# Minibinder variants against a Shimia DUF2147 protein

The target is a DUF2147 domain-containing protein from Shimia.

Target sequence: MKQILGVVAFGMTVMSGVSAYAEALNCTFPNQKIDGWIRGQVFLKPDGAGAYTVYDSLINQKHGGPIAARVSADNDKRLTVKWTLKRIELRHGDAPRVDYTLNYLKRDGSATINAQAPELNDYNKSSFAGGTFGARGSCQAK

Starting minibinder: WEERFTKPERMAAILIDKFFAAGGSLESLERVHRALLREYRGDPEAREALREAARKLAPTIRRLEQ

Folding the sequences together gives this model.
């Protein structure tokens, strides 16, 4: 009954490769207004569970700190994360929801960000047709 | 469009944006905060808002550095 020694050694080797070595990303989107829906600096940090937290000055204004971002794609070429902010103020009211998508291309560090207010797009196609914003930028791994 | 962007909220947003643009470290926060205090030396309300914003942000920034 001496098989136990081999099992113990096998159980120890599995843990060393499990570290999610995902890097934090400091993303820059040039020429953004300080009070716009897309801010010029967006920070992504791995949460240790295969997803990310996201933080920028608008998120700080609405939540006081980083929030959870959902991962919709993460492969050797691209990271795509999404988050939602609620009750974003407009000049003539507020948007109940704004949906964000950030794409990061791992090869060259380029990135895109989109902000969409689907309730503005669905109900008021005329004066609120500008409920979609986008920007191009880059992320630097940290 | 004039957002209901209080001066404290505006100063916090400026601080956060410049903090990340400068590299996003705790050392960057001190450097950016000092530079912003100098830039707003003629605006006591903005300077007080910057001090409060830096104080409130420090815990979050420490967590970002781990």
């Amino acid at each position: 009954m001496k098989q136990i020694l081999g099992v113990v050694a096998f159980g120890m080797t599995v843990m060393s490769g499990v570290s999610a070595y995902a890097e934090a990303l400091n993303c820059t989107f040039p020429n953004q207004k300080i009070d716009g829906w897309i801010r010029g600096q967006v920070f992504l940090k791995p949460d240790g569970a295969g997803a990310y937290t996201v933080y920028d000055s608008l998120i700080n204004q609405k939540h006081g700190g980083p929030i959870a971002a959902r991962v919709s794609a993460d492969n050797d070429k691209r990271l795509t994360v999404k988050w939602t902010l609620k009750r974003i103020e407009l000049r003539h009211g507020d948007a109940p929801r704004v949906d964000y998508t950030l794409n990061y291309l791992k090869r060259d560090g380029s990135a895109t960000i989109n902000a969409q207010a689907p309730e503005l797009n669905d109900y008021n196609k005329s004066s609120f047709a500008g409920g979609t914003f986008g920007a191009r930028g880059s992320c630097q791994a940290k | 469009w004039e957002e209901r962007f209080t001066k404290p909220e505006r100063m916090a947003a400026i601080l956060i944006d410049k903090f990340f643009a400068a590299g996003g470290s705790l050392e960057s926060l001190e450097r950016v905060h000092r530079a912003l205090l100098r830039e707003y030396r003629g605006d006591p309300e903005a300077r007080e808002a910057l001090r409060e914003a830096a104080r409130k942000l420090a815990p979050t920034i420490r967590r970002l550095e781990q």

Every structure and every effect on binding described here is predicted by computer, not measured.

## 1. G23Y+L64A

Is G23Y+L64A predicted to improve, impair or maintain the starting design's binding? It likely impairs it severely.

In the starting binder, L64 on helix 3 rests against the target's F43, Y55 and P66 and makes a backbone hydrogen bond to K45. The binder's loop residue G23 makes another to target K142. The mutant has no reliable bound structure. Alanine may leave the hydrophobic patch uncovered, or tyrosine may strain the loop, but the effects cannot be separated.

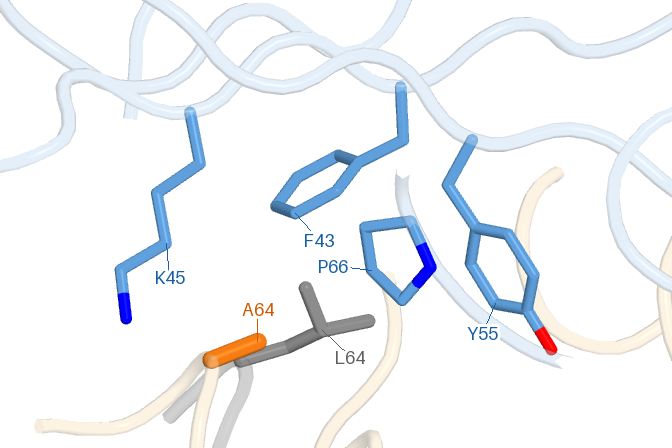
L64A beside target F43, K45, Y55 and P66, with the old side chain in gray, the new one in orange and target residues in blue. These views use one predicted model apiece and draw its polar contacts as dashes; the text counts only contacts that most of the models share.

## 2. W1H+F20N

Does W1H+F20N improve or worsen predicted binding? It worsens it greatly.

F20, on the binder's helix 1, lies across the target's strand residues N26, Q41, F43 and Y55, while the binder's W1 touches target R91. With both replaced, the binder cannot be placed with confidence. A small, polar asparagine seems a poor match for those aromatic rings, though W1H may contribute too.

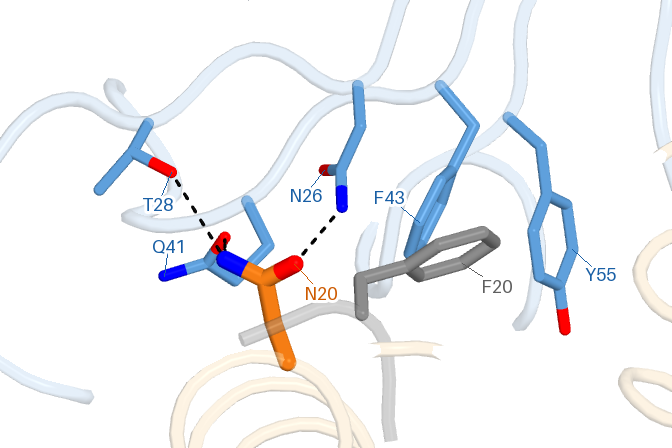
F20N with target N26, T28, Q41, F43 and Y55.

## 3. W1K+A21G

Is W1K+A21G predicted to disrupt association with the target? No, association looks unaffected, and the starting design remains the current lead.

Lysine gives up the tryptophan's contact with target R91 and finds no lasting partner. Glycine only grazes target Q41, where alanine sat against it. Either these contacts matter little, or a new hydrogen bond and packing between binder R4 and target Y123 make up for them.

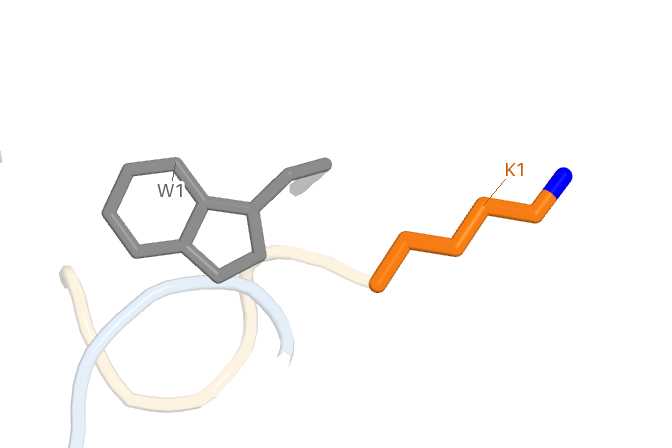
W1K, with the old binder laid onto the new pose and no target residue near enough to draw.

## 4. I14G+I16M

What affinity change is expected for I14G+I16M? A large decrease.

Binder I14 leans on I34 in a target loop, which glycine hardly reaches. M16 keeps the isoleucine's contacts with target S57 and N60 and adds Y55 and D56. The binder's N-terminal loop also gains contacts, but its R63 and L64 lose their backbone hydrogen bonds to target K45. Glycine may both remove packing and loosen helix 1, although neither mutation is tested alone.

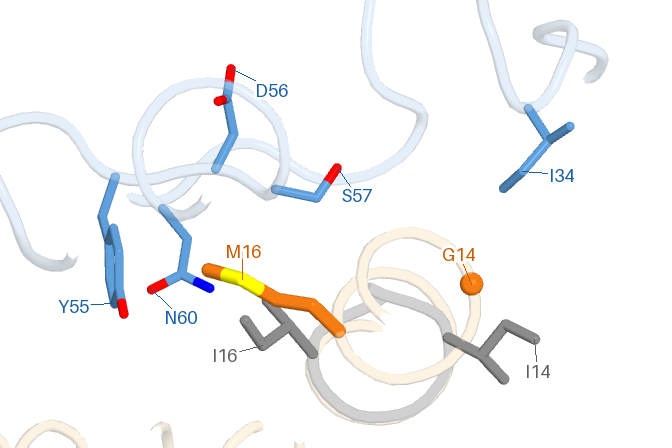
I14G+I16M with target I34, Y55, D56, S57 and N60.

## 5. F5M

Should we expect F5M to improve, impair or maintain binding? It likely improves it, and this mutant becomes the current lead.

F5, in the binder's N-terminal loop, touches target I34, D35 and Q61, whereas methionine keeps only D35. The gains come nearby: binder E3 forms a backbone-to-backbone hydrogen bond with target D35 and a salt bridge with R39, and binder W1 meets target L90. A slimmer side chain may let the whole loop settle more comfortably.

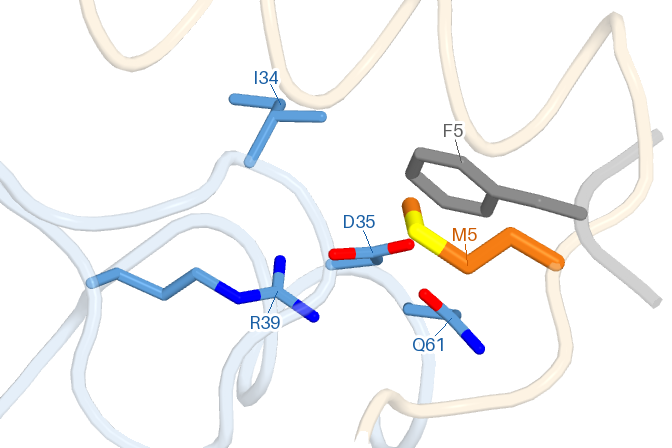
F5M with target I34, D35, R39 and Q61.

## 6. A13Y

Does A13Y make modelled binding better or worse? Much worse.

In the current lead, A13 on helix 1 sits directly against target I34. With tyrosine there, no trustworthy complex emerges. The likely reason is space: a methyl group lets the helix approach closely, while a phenol ring would hold it away.

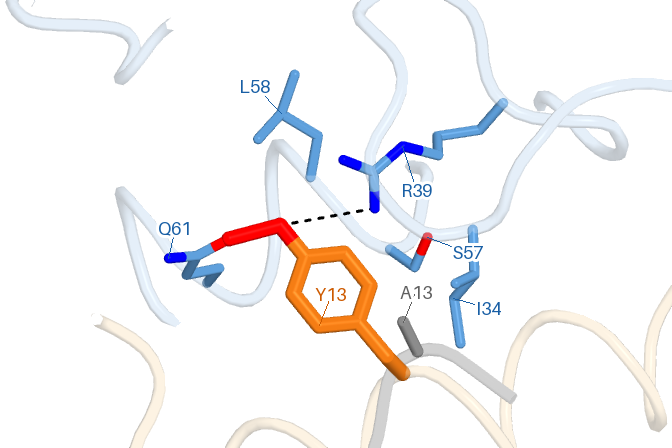
A13Y with target I34, R39, S57, L58 and Q61.

## 7. F20H

Does F20H disrupt the predicted association? Yes, severely.

Histidine preserves the backbone hydrogen bond to target N26 and still touches Q41, F43 and Y55, losing only the packing against N26. So small a change in contacts hardly explains the result. Chemistry may: the smaller, more polar ring is probably a poorer cover for the target's aromatic surface.

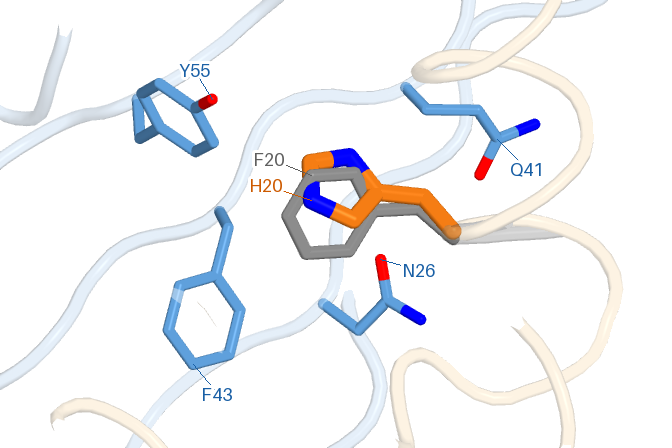
F20H with target N26, Q41, F43 and Y55.

## 8. M5F+A21L

How is affinity expected to change with M5F+A21L? It falls sharply.

The restored phenylalanine touches target L58 and Q61 as well as D35, and leucine meets target Q41 just as alanine does. Binder E3 loses its bonds to target D35 and R39, with R39 now pairing with binder D17, and binder W1 leaves target F133. Undoing F5M plausibly accounts for some of the drop, and the bulk of leucine may add to it.

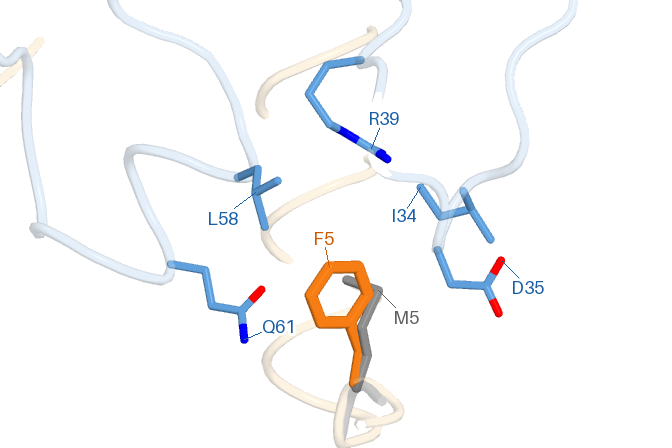
M5F with target I34, D35, R39, L58 and Q61.

## 9. M5L

Is M5L predicted to strengthen, weaken or maintain binding? It likely maintains it, and the current lead keeps methionine.

Both side chains lie against target D35. Since leucine does about as well as methionine and phenylalanine does worse, this position seems to prefer a medium-sized hydrophobic residue without a ring.

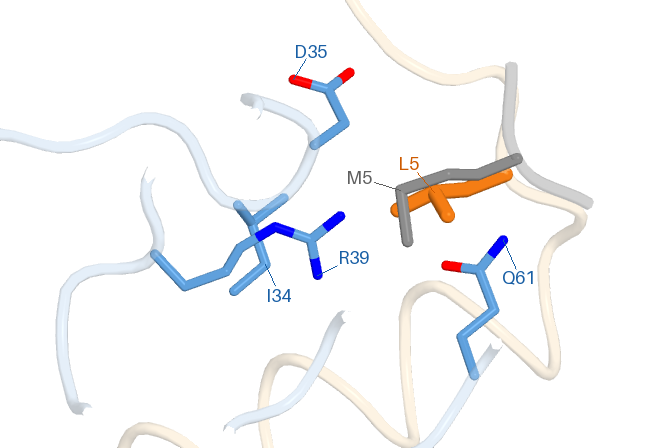
M5L with target I34, D35, R39 and Q61.

## 10. I16N+D17Y

Does I16N+D17Y help or hurt computed binding? It hurts it badly.

Binder I16 rests on S57 and N60 in a target helix, while binder D17 touches target I34 and hydrogen-bonds to S57. The mutant's placement is too uncertain to read contacts from. Asparagine removes hydrophobic surface and tyrosine may crowd a close interface, so either could be responsible.

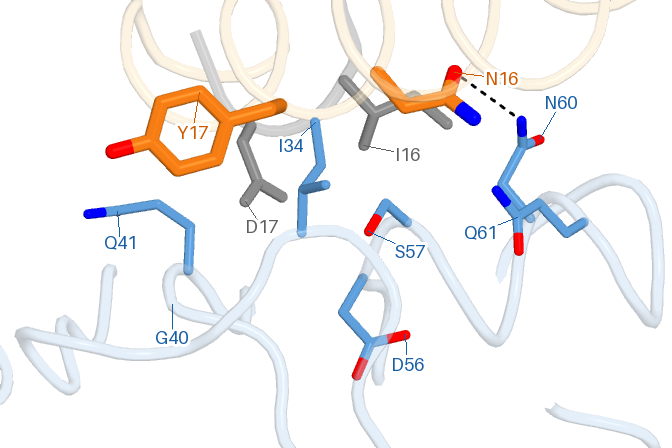
I16N+D17Y with target I34, G40, Q41, D56, S57, N60 and Q61.

## 11. L64G

Is L64G expected to disrupt association? Yes, it weakens it.

Glycine makes a backbone hydrogen bond to target K45 but cannot replace the leucine's packing against F43 and Y55. Binder R63 also loses its own backbone bond to K45. This suggests that helix 3 needs a hydrophobic side chain here, and glycine may also fray the end of the helix.

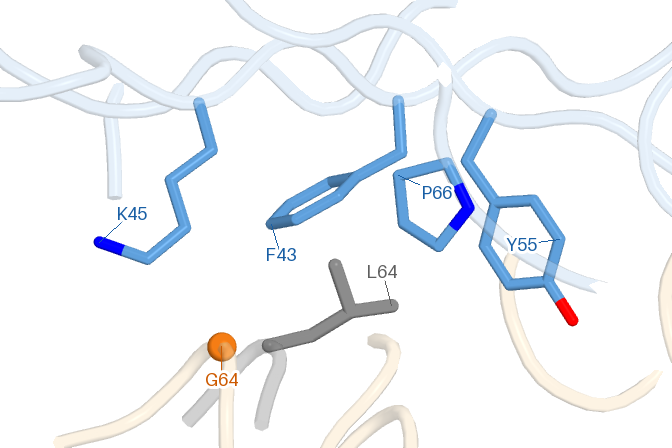
L64G with target F43, K45, Y55 and P66.

## 12. E3Q

What is the expected affinity change for E3Q? An increase, so E3Q joins F5M in the current lead.

Glutamine keeps the backbone pairing with target D35 and the contact with I88. The salt bridge to target R39 becomes a hydrogen bond, and the bond to Q61 disappears. Binder W1 also loses target F133, and binder D17 its bond to target S57. These contacts do not explain the gain, though removing a negative charge near the target's D35 may help.

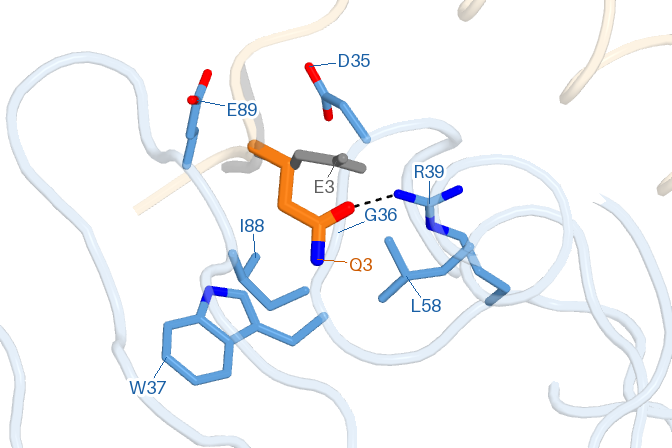
E3Q with target D35, G36, W37, R39, L58, I88 and E89.

## 13. L57M

Should L57M improve, impair or maintain predicted binding? It likely maintains it, and leucine stays.

L57 on the binder's helix 3 lies against target Y55, which methionine merely brushes. Loosening this contact has no clear cost, so it probably matters less than the one made by binder L64.

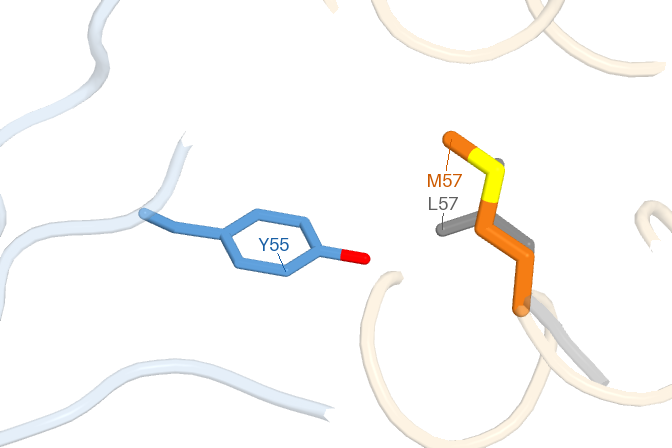
L57M with target Y55.

## 14. S28N

Does S28N improve or worsen modelled binding? Neither; it looks neutral and is not carried forward.

Position 28 is on the binder's helix 2, where neither serine nor asparagine makes lasting contact with the target. Exchanging small polar residues there presumably leaves the interface as it is.

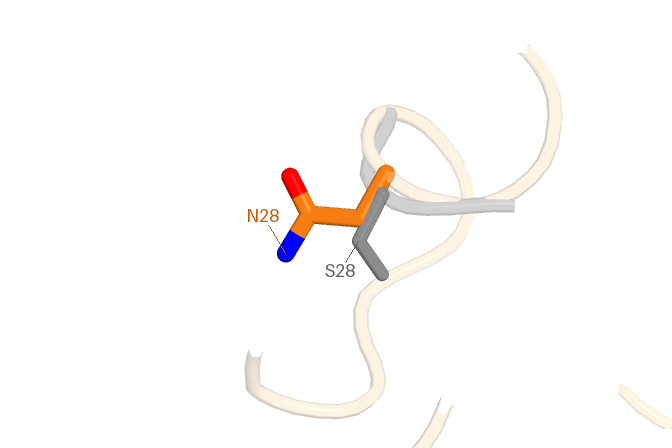
S28N, with no target residue near enough to draw.

## 15. W1G

Does W1G disrupt the computed association? No, it is essentially unaffected, and the current lead keeps W1.

Tryptophan touches target L90 and D122 and makes a backbone hydrogen bond to W37, while glycine only skims D35 and R91. Binder E2 also loses its salt bridge with target K33 and its contact with D35. The tip of the chain apparently contributes little, perhaps because it is mobile.

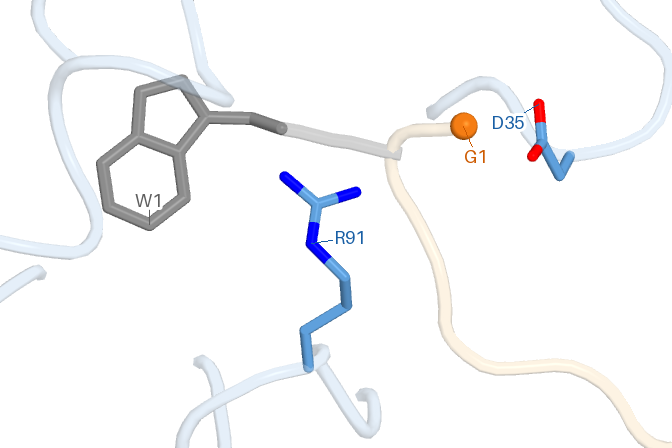
W1G with target D35 and R91, the old binder laid onto the new pose.

## 16. D17N

What change in affinity is predicted for D17N? None to speak of, so aspartate stays.

In the current lead, D17 touches target I34 without a hydrogen bond to S57, and the similarly shaped asparagine does the same. The negative charge appears dispensable at this point on helix 1.

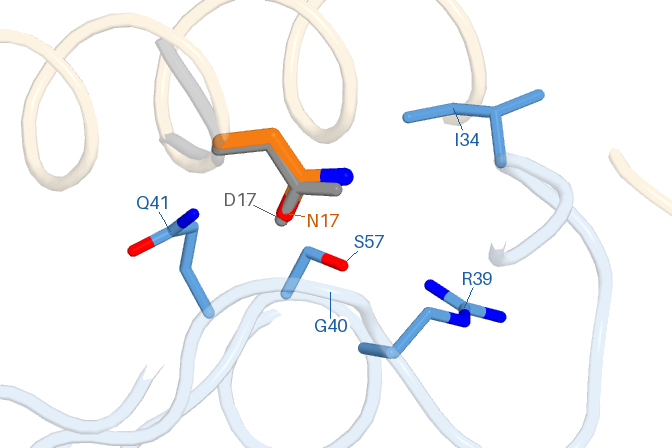
D17N with target I34, R39, G40, Q41 and S57.

## 17. F20D

Is F20D expected to improve, impair or maintain binding? It likely impairs it greatly.

Aspartate hydrogen-bonds to target N26 and still touches Q41, but abandons F43 and Y55. Binder F19 now reaches target F43 and binder W1 reaches F133, while the binder's R4, A21 and G23 lose contacts. As with histidine, a polar side chain seems unable to stand in for phenylalanine, and burying a charge would add to the cost.

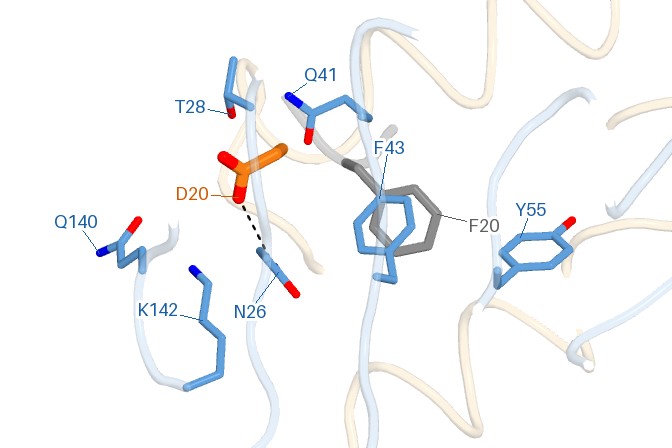
F20D with target N26, T28, Q41, F43, Y55, Q140 and K142.

## 18. Q3I+F19T

Does Q3I+F19T improve or worsen predicted binding? It improves it, and both mutations enter the current lead.

Isoleucine gives up the hydrogen bond to target R39, keeps the backbone pairing with D35, and nestles among D35, W37, L58 and I88. Binder position 19 has no persistent target contact before or after. Elsewhere, binder R4 and D17 gain hydrogen bonds to target Q61 and S57 respectively, binder L64 meets target K45, and binder F20 loses its packing against target N26. Filling a hydrophobic pocket with I3 is a plausible explanation, but F19T may share the credit.

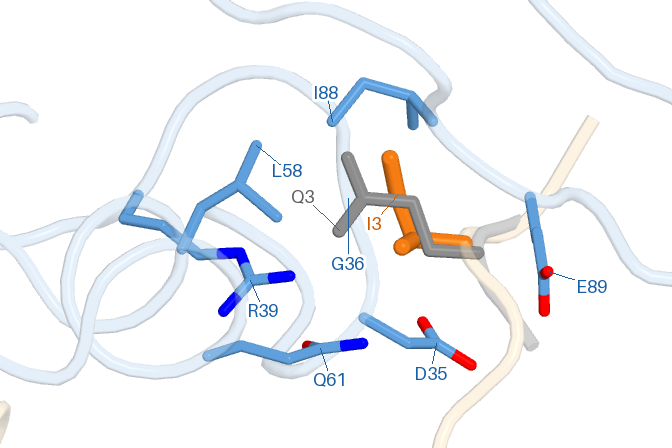
Q3I with target D35, G36, R39, L58, Q61, I88 and E89.

## What this target wants from a binder

The best design of the series is E3I+F5M+F19T relative to the start, and its predicted binding is far better, with a confidently modelled interface.

Its sequence: WEIRMTKPERMAAILIDKTFAAGGSLESLERVHRALLREYRGDPEAREALREAARKLAPTIRRLEQ

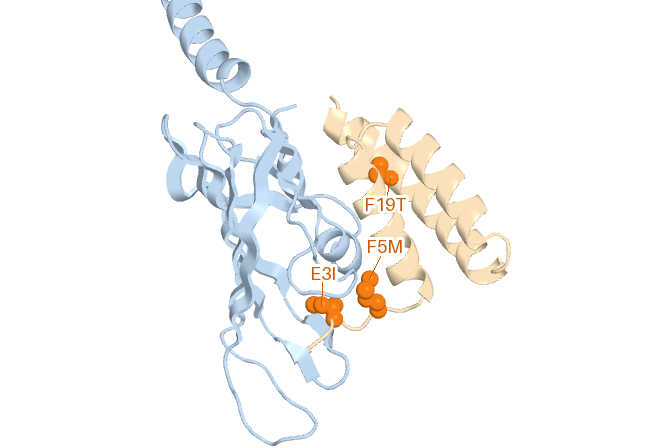
The whole final complex, with the target in pale blue, the binder in pale orange and the side chains of E3I+F5M+F19T as orange spheres.

The predictions favor hydrophobic cover for the target's F43 and Y55, supplied by binder F20 and L64. Every polar replacement tried at position 20 fares far worse, and removing the side chain at 64 is also costly.

Along the binder's helix 1, they favor a small residue at 13, facing target I34. Keeping the isoleucines at 14 and 16 looks prudent, though that evidence comes from double mutants. Position 17 accepts aspartate or asparagine.

In the binder's N-terminal loop, they favor methionine or leucine at 5 and an uncharged residue at 3 whose backbone pairs with target D35. The best design uses isoleucine there, reaching the target's W37, L58 and I88. Binder positions 1, 28 and 57 look more forgiving.

The changes to avoid, by these predictions, are polarity at 20, bulk at 13, phenylalanine at 5, and glycine at 64 or, less certainly, at 14.